Fitting an antibody to a restriction endonuclease

A tryptophan sits in a helix of this target, a restriction endonuclease from Actinomycetes, with leucine and methionine nearby and charged side chains on either side. Our binder is an antibody Fv. All structures and binding effects here are computed estimates that only experiments could confirm.

The target, possibly one domain of the enzyme: MAQVDPSVRPASLRDVECLWLTAMTESADCVYFSLAGYAEEARARADQLRVPLFVLDLTGTPQPVNAMADALDAGDA

The starting binder: VH: EVQLVQSGAEVKKPGSSVKVSCKASGGSLRKSPISWVRQAPGQGLEWMGGYAPKLGLPNYAQKFQGRVTITADESTSTAYMELSSLRSEDTAVYYCARLVKDDYSSSSNSPSFVFYWGQGTLVTVSS VL: DIQMTQSPSSLSASVGDRVTITCRASQSDSYWLNWYQQKPGKAPKLLIYDISNLKSGVPSRFSGSGSGTDFTLTISSLQPEDFATYYCQQFDVLSLTFGQGTKLEIK

This is the structural model for those sequences.
């Protein structure tokens, strides 16, 4: 399950947890893509929940933001 | 509709253990997070811990760390809570509660999450 | 850890009264906040989810509001069946916290 967040505000703690809970209840893996980045606490929680986080750069290319995203981007996930 | 059915009431001696089961129906709810909550007579609701299958690890309230074990059997959609070294103050009704996504929210397109509760299991600890 | 403090601990009221119960979280957050009603010998019944959303089948006299650390459950005109204990609940993906409860009794 992928969340693509076009918001101009950084993804919040609640946004990350909502994605994770939704994926949990549907027995799916999840990934978050943000246009505006992530709040500090949102990044920390995503690491605890093993949620890959990406930021879309100005060209629309996903850039990994945490270790889980690094692993997925490298094909190791 | 979600249904959670818990095992029957138990009477236990101090120092023993109890294992309460909680069987869920419904396919999408078989892998949803399960929480365990207890309520001593005349007291409030107290969270004991929970289990999120995708993380593969339970999370326990500090008060119960070391005495509680929460497990799940995904093939039978059954969660278990085992409490060891029972004392008289462990006399309580034990509830399981399951997180469910509520798709009928009147707010935005964002989902809302609610808990559905089992009927409760009375555990009495007496000598 | 987030602590939830309900006020008052108990309350006496008459049928037809407007009742307000408050719940204060120890820190501001973006977690989910629910309200429950519980009658003796029964599991808690969900009334309000995510601060202000009325659960299907719950009478419209119940409402929830609040933001930050302060949340309120209101019963606009108390009915005989509303005498019960009320709990706020805050949860995130890792934990749950309940308020200590508010016992609503007939005057």
């Amino acid at each position: 399950m992928a969340q693509v967040d076009p918001s101009v505000r950084p993804a919040s703690l609640r946004d990350v947890e909502c994605l994770w809970l939704t994926a949990m209840t549907e027995s799916a893996d999840c990934v978050y893509f943000s246009l505006a980045g992530y709040a500090e606490e949102a990044r920390a929680r995503a690491d605890q929940l093993r949620v890959p986080l990406f930021v879309l750069d100005l060209t629309g290319t996903p850039q990994p933001v945490n270790a889980m995203a690094d692993a997925l981007d490298a094909g190791d996930a | 509709e979600v249904q959670l059915v818990q095992s029957g009431a138990e009477v236990k001696k101090p120092g023993s253990s109890v294992k309460v089961s909680c069987k869920a129906s419904g396919g999408s709810l078989r892998k949803s997070p399960i929480s365990w909550v207890r309520q001593a007579p005349g007291q409030g609701l107290e969270w004991m811990g929970g289990y999120a299958p995708k993380l593969g690890l339970p999370n326990y309230a500090q008060k119960f760390q070391g005495r509680v074990t929460i497990t799940a059997d995904e093939s039978t959609s059954t969660a278990y809570m085992e409490l060891s070294s029972l004392r008289s103050e462990d006399t309580a009704v034990y509830y399981c509660a399951r997180l469910v996504k509520d798709d009928y929210s009147s707010s935005s397109n964002s989902p809302s999450f609610v808990f559905y509760w089992g009927q409760g299991t009375l555990v009495t600890v007496s000598s | 850890d987030i602590q939830m403090t309900q006020s008052p601990s108990s309350l006496s009221a008459s049928v037809g009264d407007r009742v307000t119960i408050t719940c204060r979280a120890s820190q501001s957050d973006s977690y989910w906040l629910n309200w429950y009603q519980q009658k003796p010998g029964k599991a808690p019944k969900l009334l309000i989810y995510d601060i202000s959303n009325l659960k299907s089948g719950v009478p419209s006299r119940f409402s929830g509001s609040g933001s930050g650390t302060d949340f309120t459950l209101t019963i606009s005109s108390l009915q005989p069946e509303d005498f019960a204990t009320y709990y706020c609940q805050q949860f995130d993906v890792l934990s749950l916290t309940f308020g200590q409860g508010t016992k609503l009794e007939i005057k």

Binder residues carry a VH or VL label, and all others belong to the target. Numbering runs sequentially along each chain, without an antibody numbering scheme. Each variant is compared with the template, the best design so far.

Problem: Could VL D50V/L94E boost the binder's affinity?

Solution: No, it is predicted to reduce binding. In the template, VL Asp50 forms a salt bridge with Arg14 and VL Leu94 packs against Arg45. Valine cannot keep that bridge, but the variant has no reliable modelled placement, so its contacts are unknown.

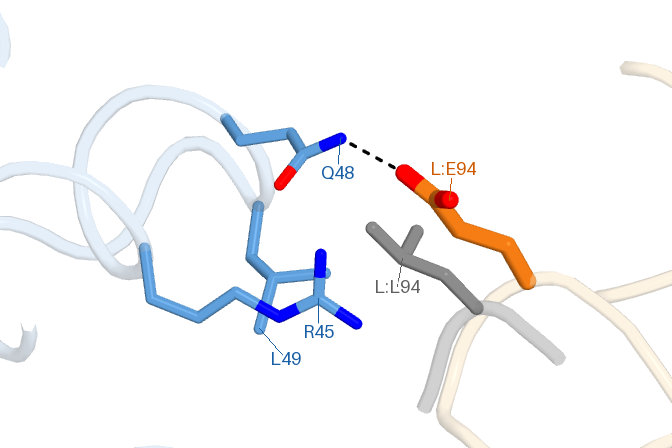
VL L94E near Arg45, Gln48 and Leu49, with the old side chain gray, the new one orange and target residues blue. Here and below, any dashes link polar atoms that lie close in one sampled model; the text counts only contacts that most of the models share.

Problem: Is VH P111G with VL D92T a tighter or looser binder than the template?

Solution: Neither; predicted affinity is about the same, and the template stays. VH Pro111 rests on Cys18, which glycine only grazes. VL Asp92 pairs with Arg45 but sits near the like-charged Glu17. Threonine gives up both the attraction and the repulsion, which may roughly cancel.

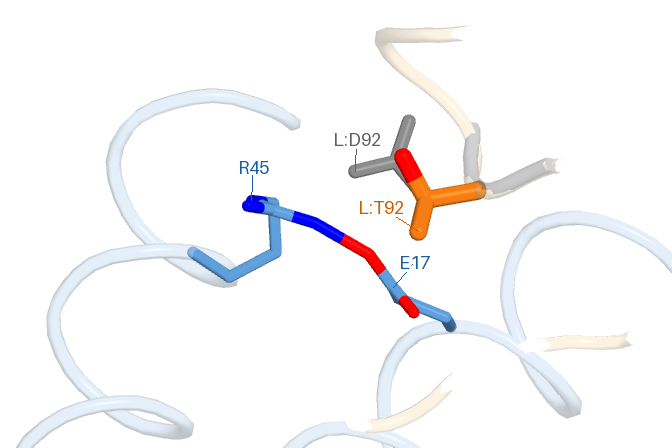
VL D92T beside Glu17 and Arg45.

Problem: Does VH K31L with VL Y31F weaken or strengthen the grip?

Solution: It strengthens the predicted grip, and this variant becomes the template. VH Leu31 lies against Ser27 as the lysine did. VL Phe31 makes a backbone hydrogen bond to Arg14, which the tyrosine only brushed. VH Ser32 and VH Leu99 gain packing on Thr25, while VH Ala52 leaves Trp20. Both changes remove polar groups, but neither can be credited alone.

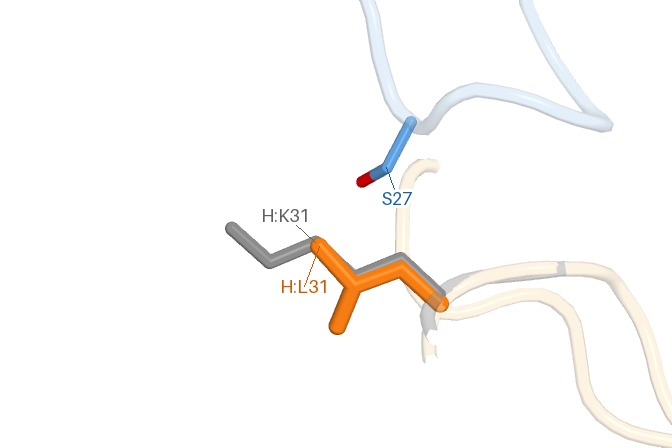
VH K31L beside Ser27, with the old binder laid onto the new pose.

Problem: Does VH K101R with VL F31Y damage the interface?

Solution: Yes, predicted binding suffers. VH Arg101 keeps the lysine's contact with Thr22 and adds a salt bridge to Glu26, while the restored VL Tyr31 keeps the backbone bond to Arg14. VH Leu55 loses Met24, but the contacts offer no clear explanation.

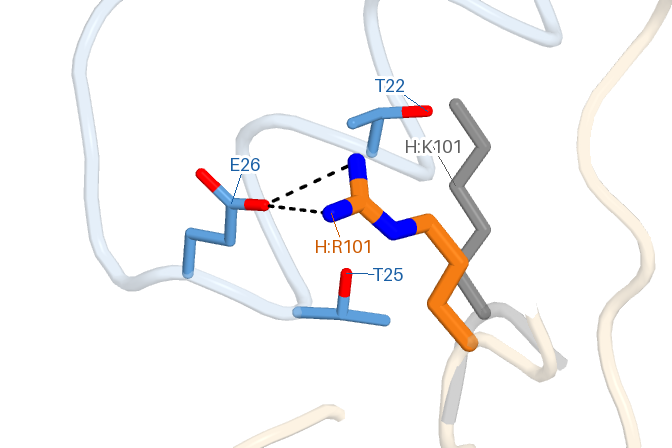
VH K101R with Thr22, Thr25 and Glu26.

Problem: Would VH K54M/P111F be preferred over the template?

Solution: No, the template is predicted to bind better. VH Lys54 lies along Met24, Ser27 and Ala28 and forms a salt bridge with Asp29. Uncharged methionine finds no lasting contact. VH Phe111 still meets Cys18, so losing the lysine is the more visible cost.

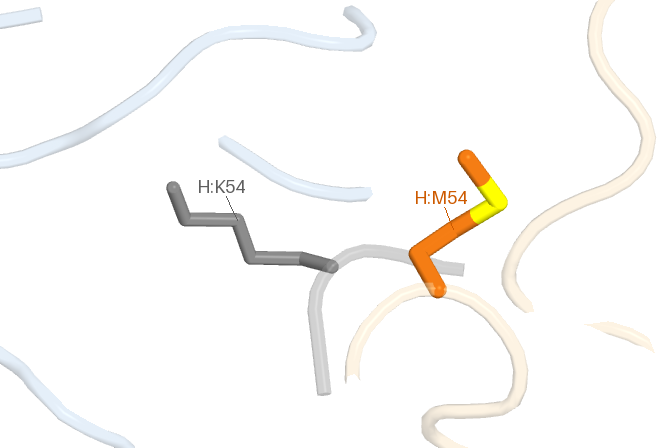
VH K54M, with the old binder laid onto the new pose and no target residue close enough to draw.

Problem: Could VH L99G with VL D50N raise affinity?

Solution: No, predicted binding falls sharply. Glycine removes the VH side chain that packs on Thr25, and asparagine removes the VL charge that pairs with Arg14. Either could matter, but the variant cannot be placed on the target with confidence.

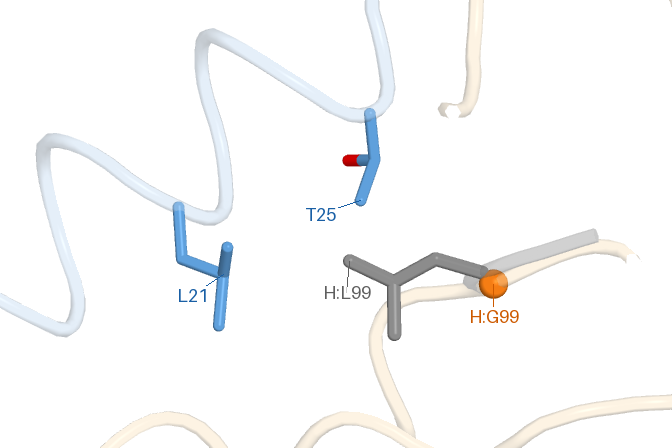
VH L99G near Leu21 and Thr25, with the variant laid onto the earlier design's pose.

Problem: Does VH L55E with VL V93P bind more tightly or more loosely?

Solution: More tightly, by prediction, and it becomes the template. VL Val93 touches Trp20 and Leu21, and proline extends this to Glu17 and Leu49. Its compact, rigid ring may suit this largely hydrophobic patch. VH Glu55 keeps the leucine's contact with Met24 but loses Trp20, which VH Ala52 regains. VH Lys101 also pairs with Glu26. The gain belongs to the two changes together.

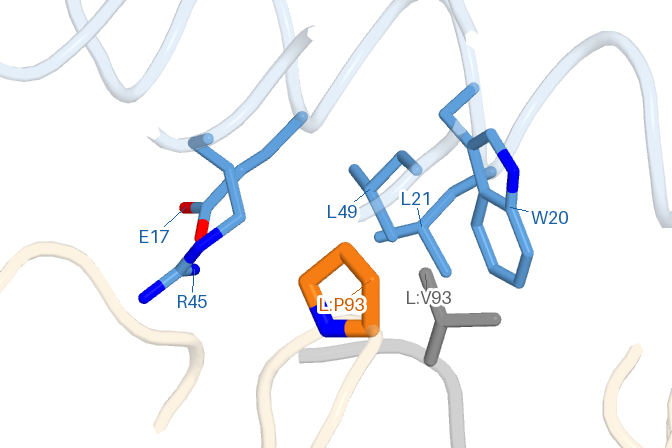
VL V93P among Glu17, Trp20, Leu21, Arg45 and Leu49, with the old binder laid onto the new pose.

Problem: What does VH P111L with VL W32Y do to the grip?

Solution: It weakens the modelled grip. VL Trp32 spans Arg14, Glu17, Cys18 and Leu21, whereas tyrosine reaches only Arg14. VL Ser30 also loses its hydrogen bond to Glu17. VH Leu111 retains the Cys18 contact, so the smaller aromatic ring is the likelier cause.

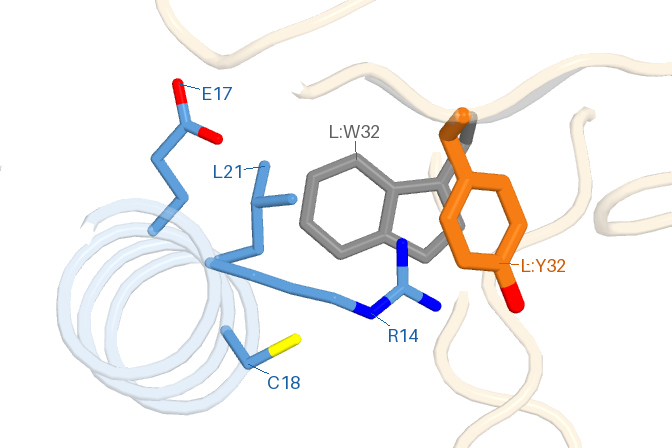
VL W32Y facing Arg14, Glu17, Cys18 and Leu21.

Problem: Does VH P33A/L99M harm the interface?

Solution: No, predicted binding holds about level, and we keep the template. VH Ala33 retains Thr25 but loses the proline's contact with Met24. VH Met99 keeps the leucine's hold on Thr25 and also reaches Leu21. A small packing loss may be offset by a small gain.

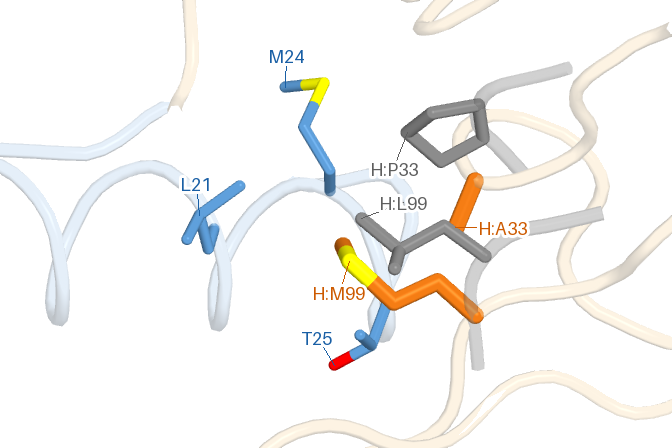
VH L99M and VH P33A beside Leu21, Met24 and Thr25.

Problem: Would VH K54R with VL W32F engage the target better than the template?

Solution: No, the prediction favors the template. VH Arg54 preserves the salt bridge to Asp29 but no longer packs against Ala28 or Asp29. VL Phe32 covers much of the tryptophan's footprint but misses Glu17. Both changes are conservative, yet each seems to give up some fit.

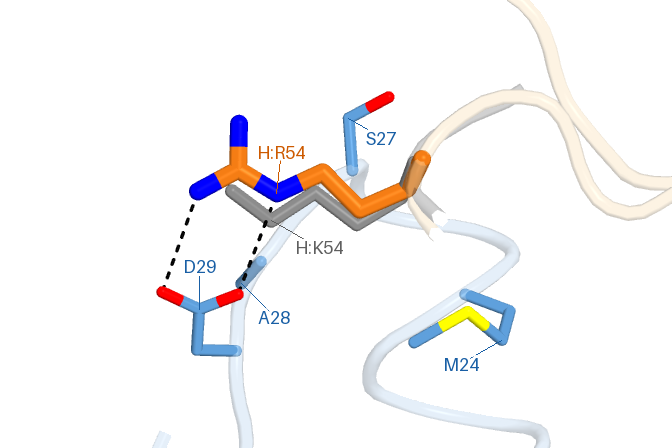
VH K54R with Met24, Ser27, Ala28 and Asp29.

Problem: Could VH L99G/V100L boost binding?

Solution: No, a large drop is predicted. VH Gly99 only skims Thr25, and VH Leu100 reaches it no better than valine did. VH Lys54 loses Ser27 and Ala28, and VH Lys101 loses its bridge to Glu26. Since methionine is tolerated at VH 99, hydrophobic bulk there may support the surrounding contacts.

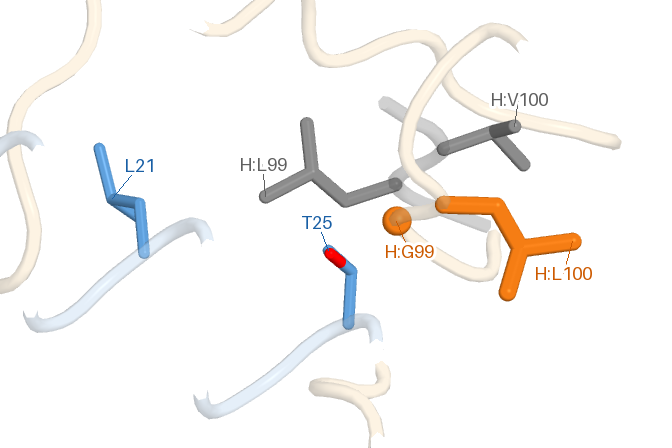
VH L99G and VH V100L near Leu21 and Thr25.

Problem: Is VH K54I with VL D92E tighter or looser than the template?

Solution: Looser, in the model. VH Ile54 touches Trp20 but abandons the lysine's stretch from Met24 to Asp29, including the salt bridge. VL Glu92 behaves like aspartate, attracted to Arg45 and repelled by Glu17. That points toward the VH change.

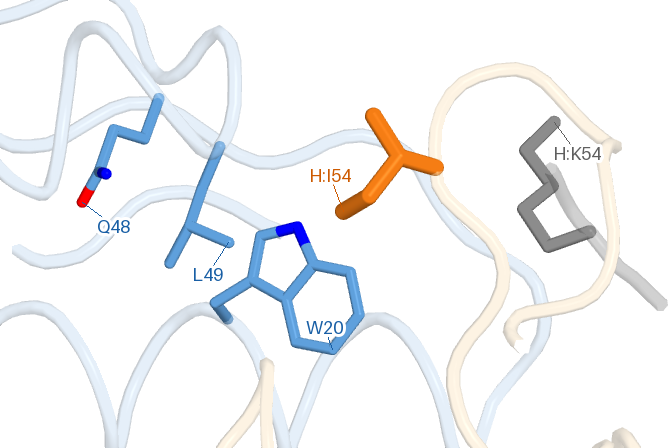
VH K54I with Trp20, Gln48 and Leu49, the old binder laid onto the new pose.

Problem: Does VL W32K/L94V strengthen or weaken the hold on the target?

Solution: It greatly weakens the predicted hold. VL Lys32 gains a salt bridge to Glu17 and keeps Leu21, but drops the tryptophan's packing on Arg14, Glu17 and Cys18. The shorter VL Val94 loses the leucine's contacts with Arg45, Gln48 and Leu49. The new charge pair apparently cannot repay so much lost surface.

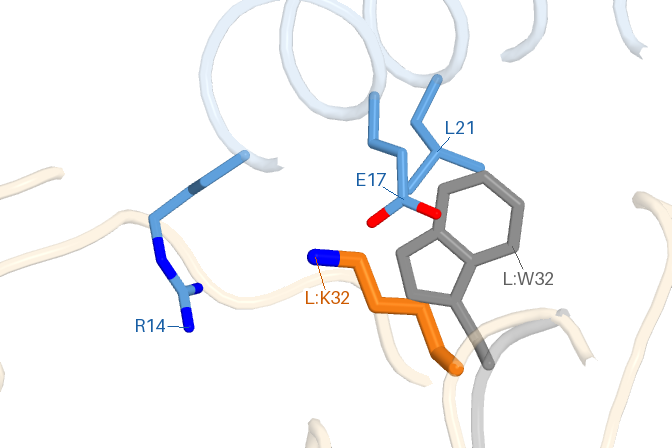
VL W32K with Arg14, Glu17 and Leu21, the old binder laid onto the new pose.

Problem: Is VL S30R/L94D damaging to the interface?

Solution: Yes, binding is expected to suffer. VL Arg30 keeps Leu13 but loses the serine's packing on Arg14 and hydrogen bond to Glu17. VL Asp94 trades the leucine's packing for a salt bridge to Arg45, while VL Asp92 loses its own. The bridge therefore seems merely to change hands.

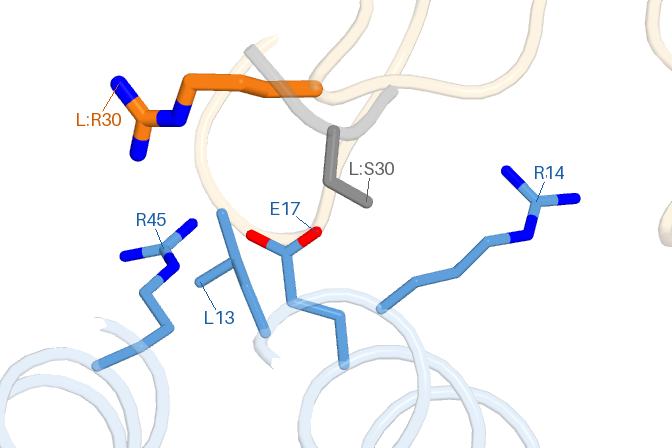
VL S30R near Leu13, Arg14, Glu17 and Arg45.

Problem: Would VH P33M with VL P93L be the preferred binder?

Solution: No, the template has the better predicted binding. VH Met33 keeps Met24 but loses Thr25, and VH Lys54 slips off Met24 and Ala28. VL Leu93 touches the same residues as proline. Losing two rigid prolines may loosen the loops, though the contacts cannot establish that.

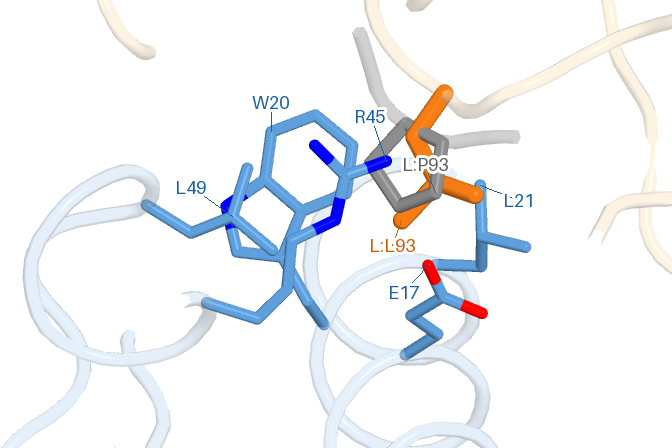
VL P93L among Glu17, Trp20, Leu21, Arg45 and Leu49.

Problem: Could VL W32D/P93R improve affinity?

Solution: No, computed binding is far weaker. VL Asp32 forms a salt bridge with Arg14 but gives up the tryptophan's broad packing. VL Arg93 retains only Leu49 from the proline's patch and brings positive charge close to Arg45. Both changes put charges where nonpolar surface seems to fit better.

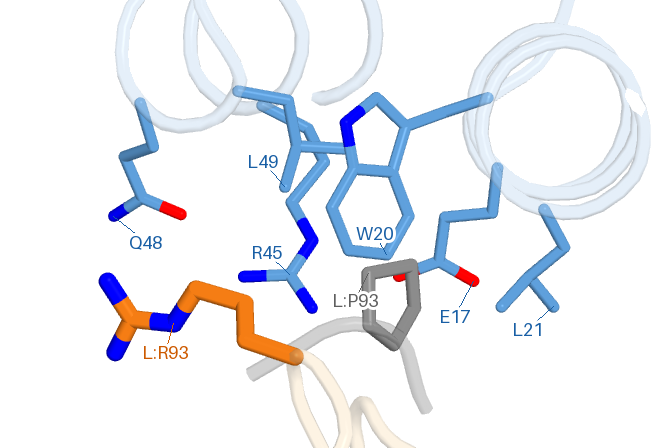
VL P93R with Glu17, Trp20, Leu21, Arg45, Gln48 and Leu49.

Problem: Does VH K54H with VL F91L give a tighter or looser binder?

Solution: A looser one, by prediction. VH His54 hydrogen bonds to Asp29 and the Ala28 backbone but lacks the lysine's salt bridge and Met24 contact. VL Leu91 packs on Leu21, which phenylalanine hardly reached, while VL Asp92 loses its bridge to Arg45. The new contacts apparently do not make up the difference.

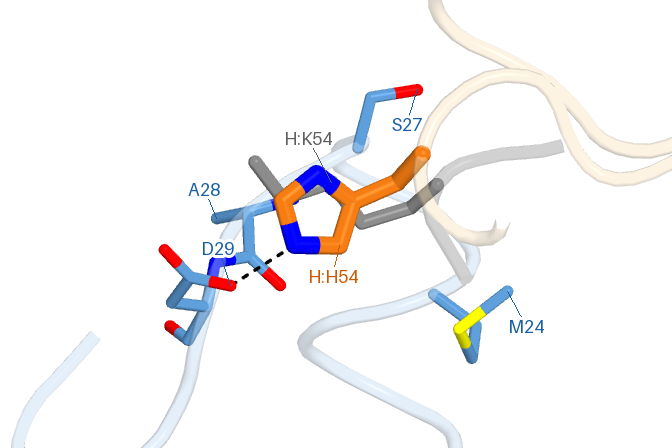
VH K54H with Met24, Ser27, Ala28 and Asp29.

Problem: Does VH G56D with VL D92R weaken or strengthen the grip?

Solution: It strengthens the predicted grip and becomes the template. VL Arg92 reverses the aspartate's situation, packing and pairing with Glu17 while sitting near the like-charged Arg45. Glu17 may be the more useful partner. VH Asp56 just brushes Arg50, where glycine had no lasting contact. VH Pro33 and VH Glu55 gain contact with Trp20, although VL Leu94 leaves Arg45, Gln48 and Leu49. Neither change is tested alone.

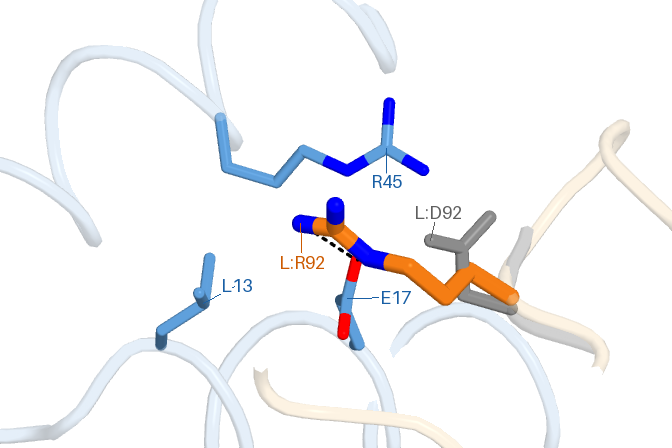
VL D92R with Leu13, Glu17 and Arg45.

This variant is the best overall, carrying VH K31L/L55E/G56D and VL Y31F/D92R/V93P. It is predicted to bind far better than the start, with moderate confidence in the modelled interface.

The final binder: VH: EVQLVQSGAEVKKPGSSVKVSCKASGGSLRLSPISWVRQAPGQGLEWMGGYAPKEDLPNYAQKFQGRVTITADESTSTAYMELSSLRSEDTAVYYCARLVKDDYSSSSNSPSFVFYWGQGTLVTVSS VL: DIQMTQSPSSLSASVGDRVTITCRASQSDSFWLNWYQQKPGKAPKLLIYDISNLKSGVPSRFSGSGSGTDFTLTISSLQPEDFATYYCQQFRPLSLTFGQGTKLEIK

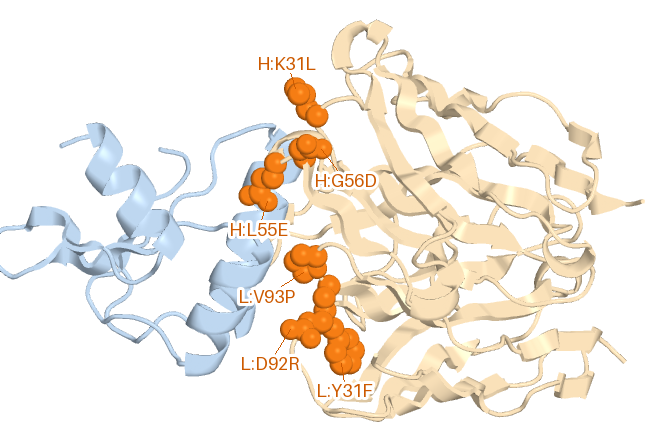
The final complex, with the target pale blue, the binder pale orange and side chains that differ from the start as orange spheres.

What does this target want? Because changes come in pairs, individual preferences remain inferences. The predictions favor close packing along the helix from Arg14 to Thr25: a broad tryptophan at VL 32, a compact proline at VL 93 against Trp20 and Leu21, and leucine or methionine at VH 99. Proline at VH 33 and glutamate at VH 55 help surround Trp20. Leucine at VH 31 and phenylalanine at VL 31 do well together.

Around that packing, the predictions favor matched charges: lysine at VH 54 for Asp29, aspartate at VL 50 for Arg14, arginine at VL 92 for Glu17 and lysine at VH 101 for Glu26. They disfavor glycine at VH 99, smaller or charged residues at VL 32, and every replacement tried for VH Lys54, VL Asp50 and VL Leu94. Above all, they advise against giving up broad packing to gain a salt bridge.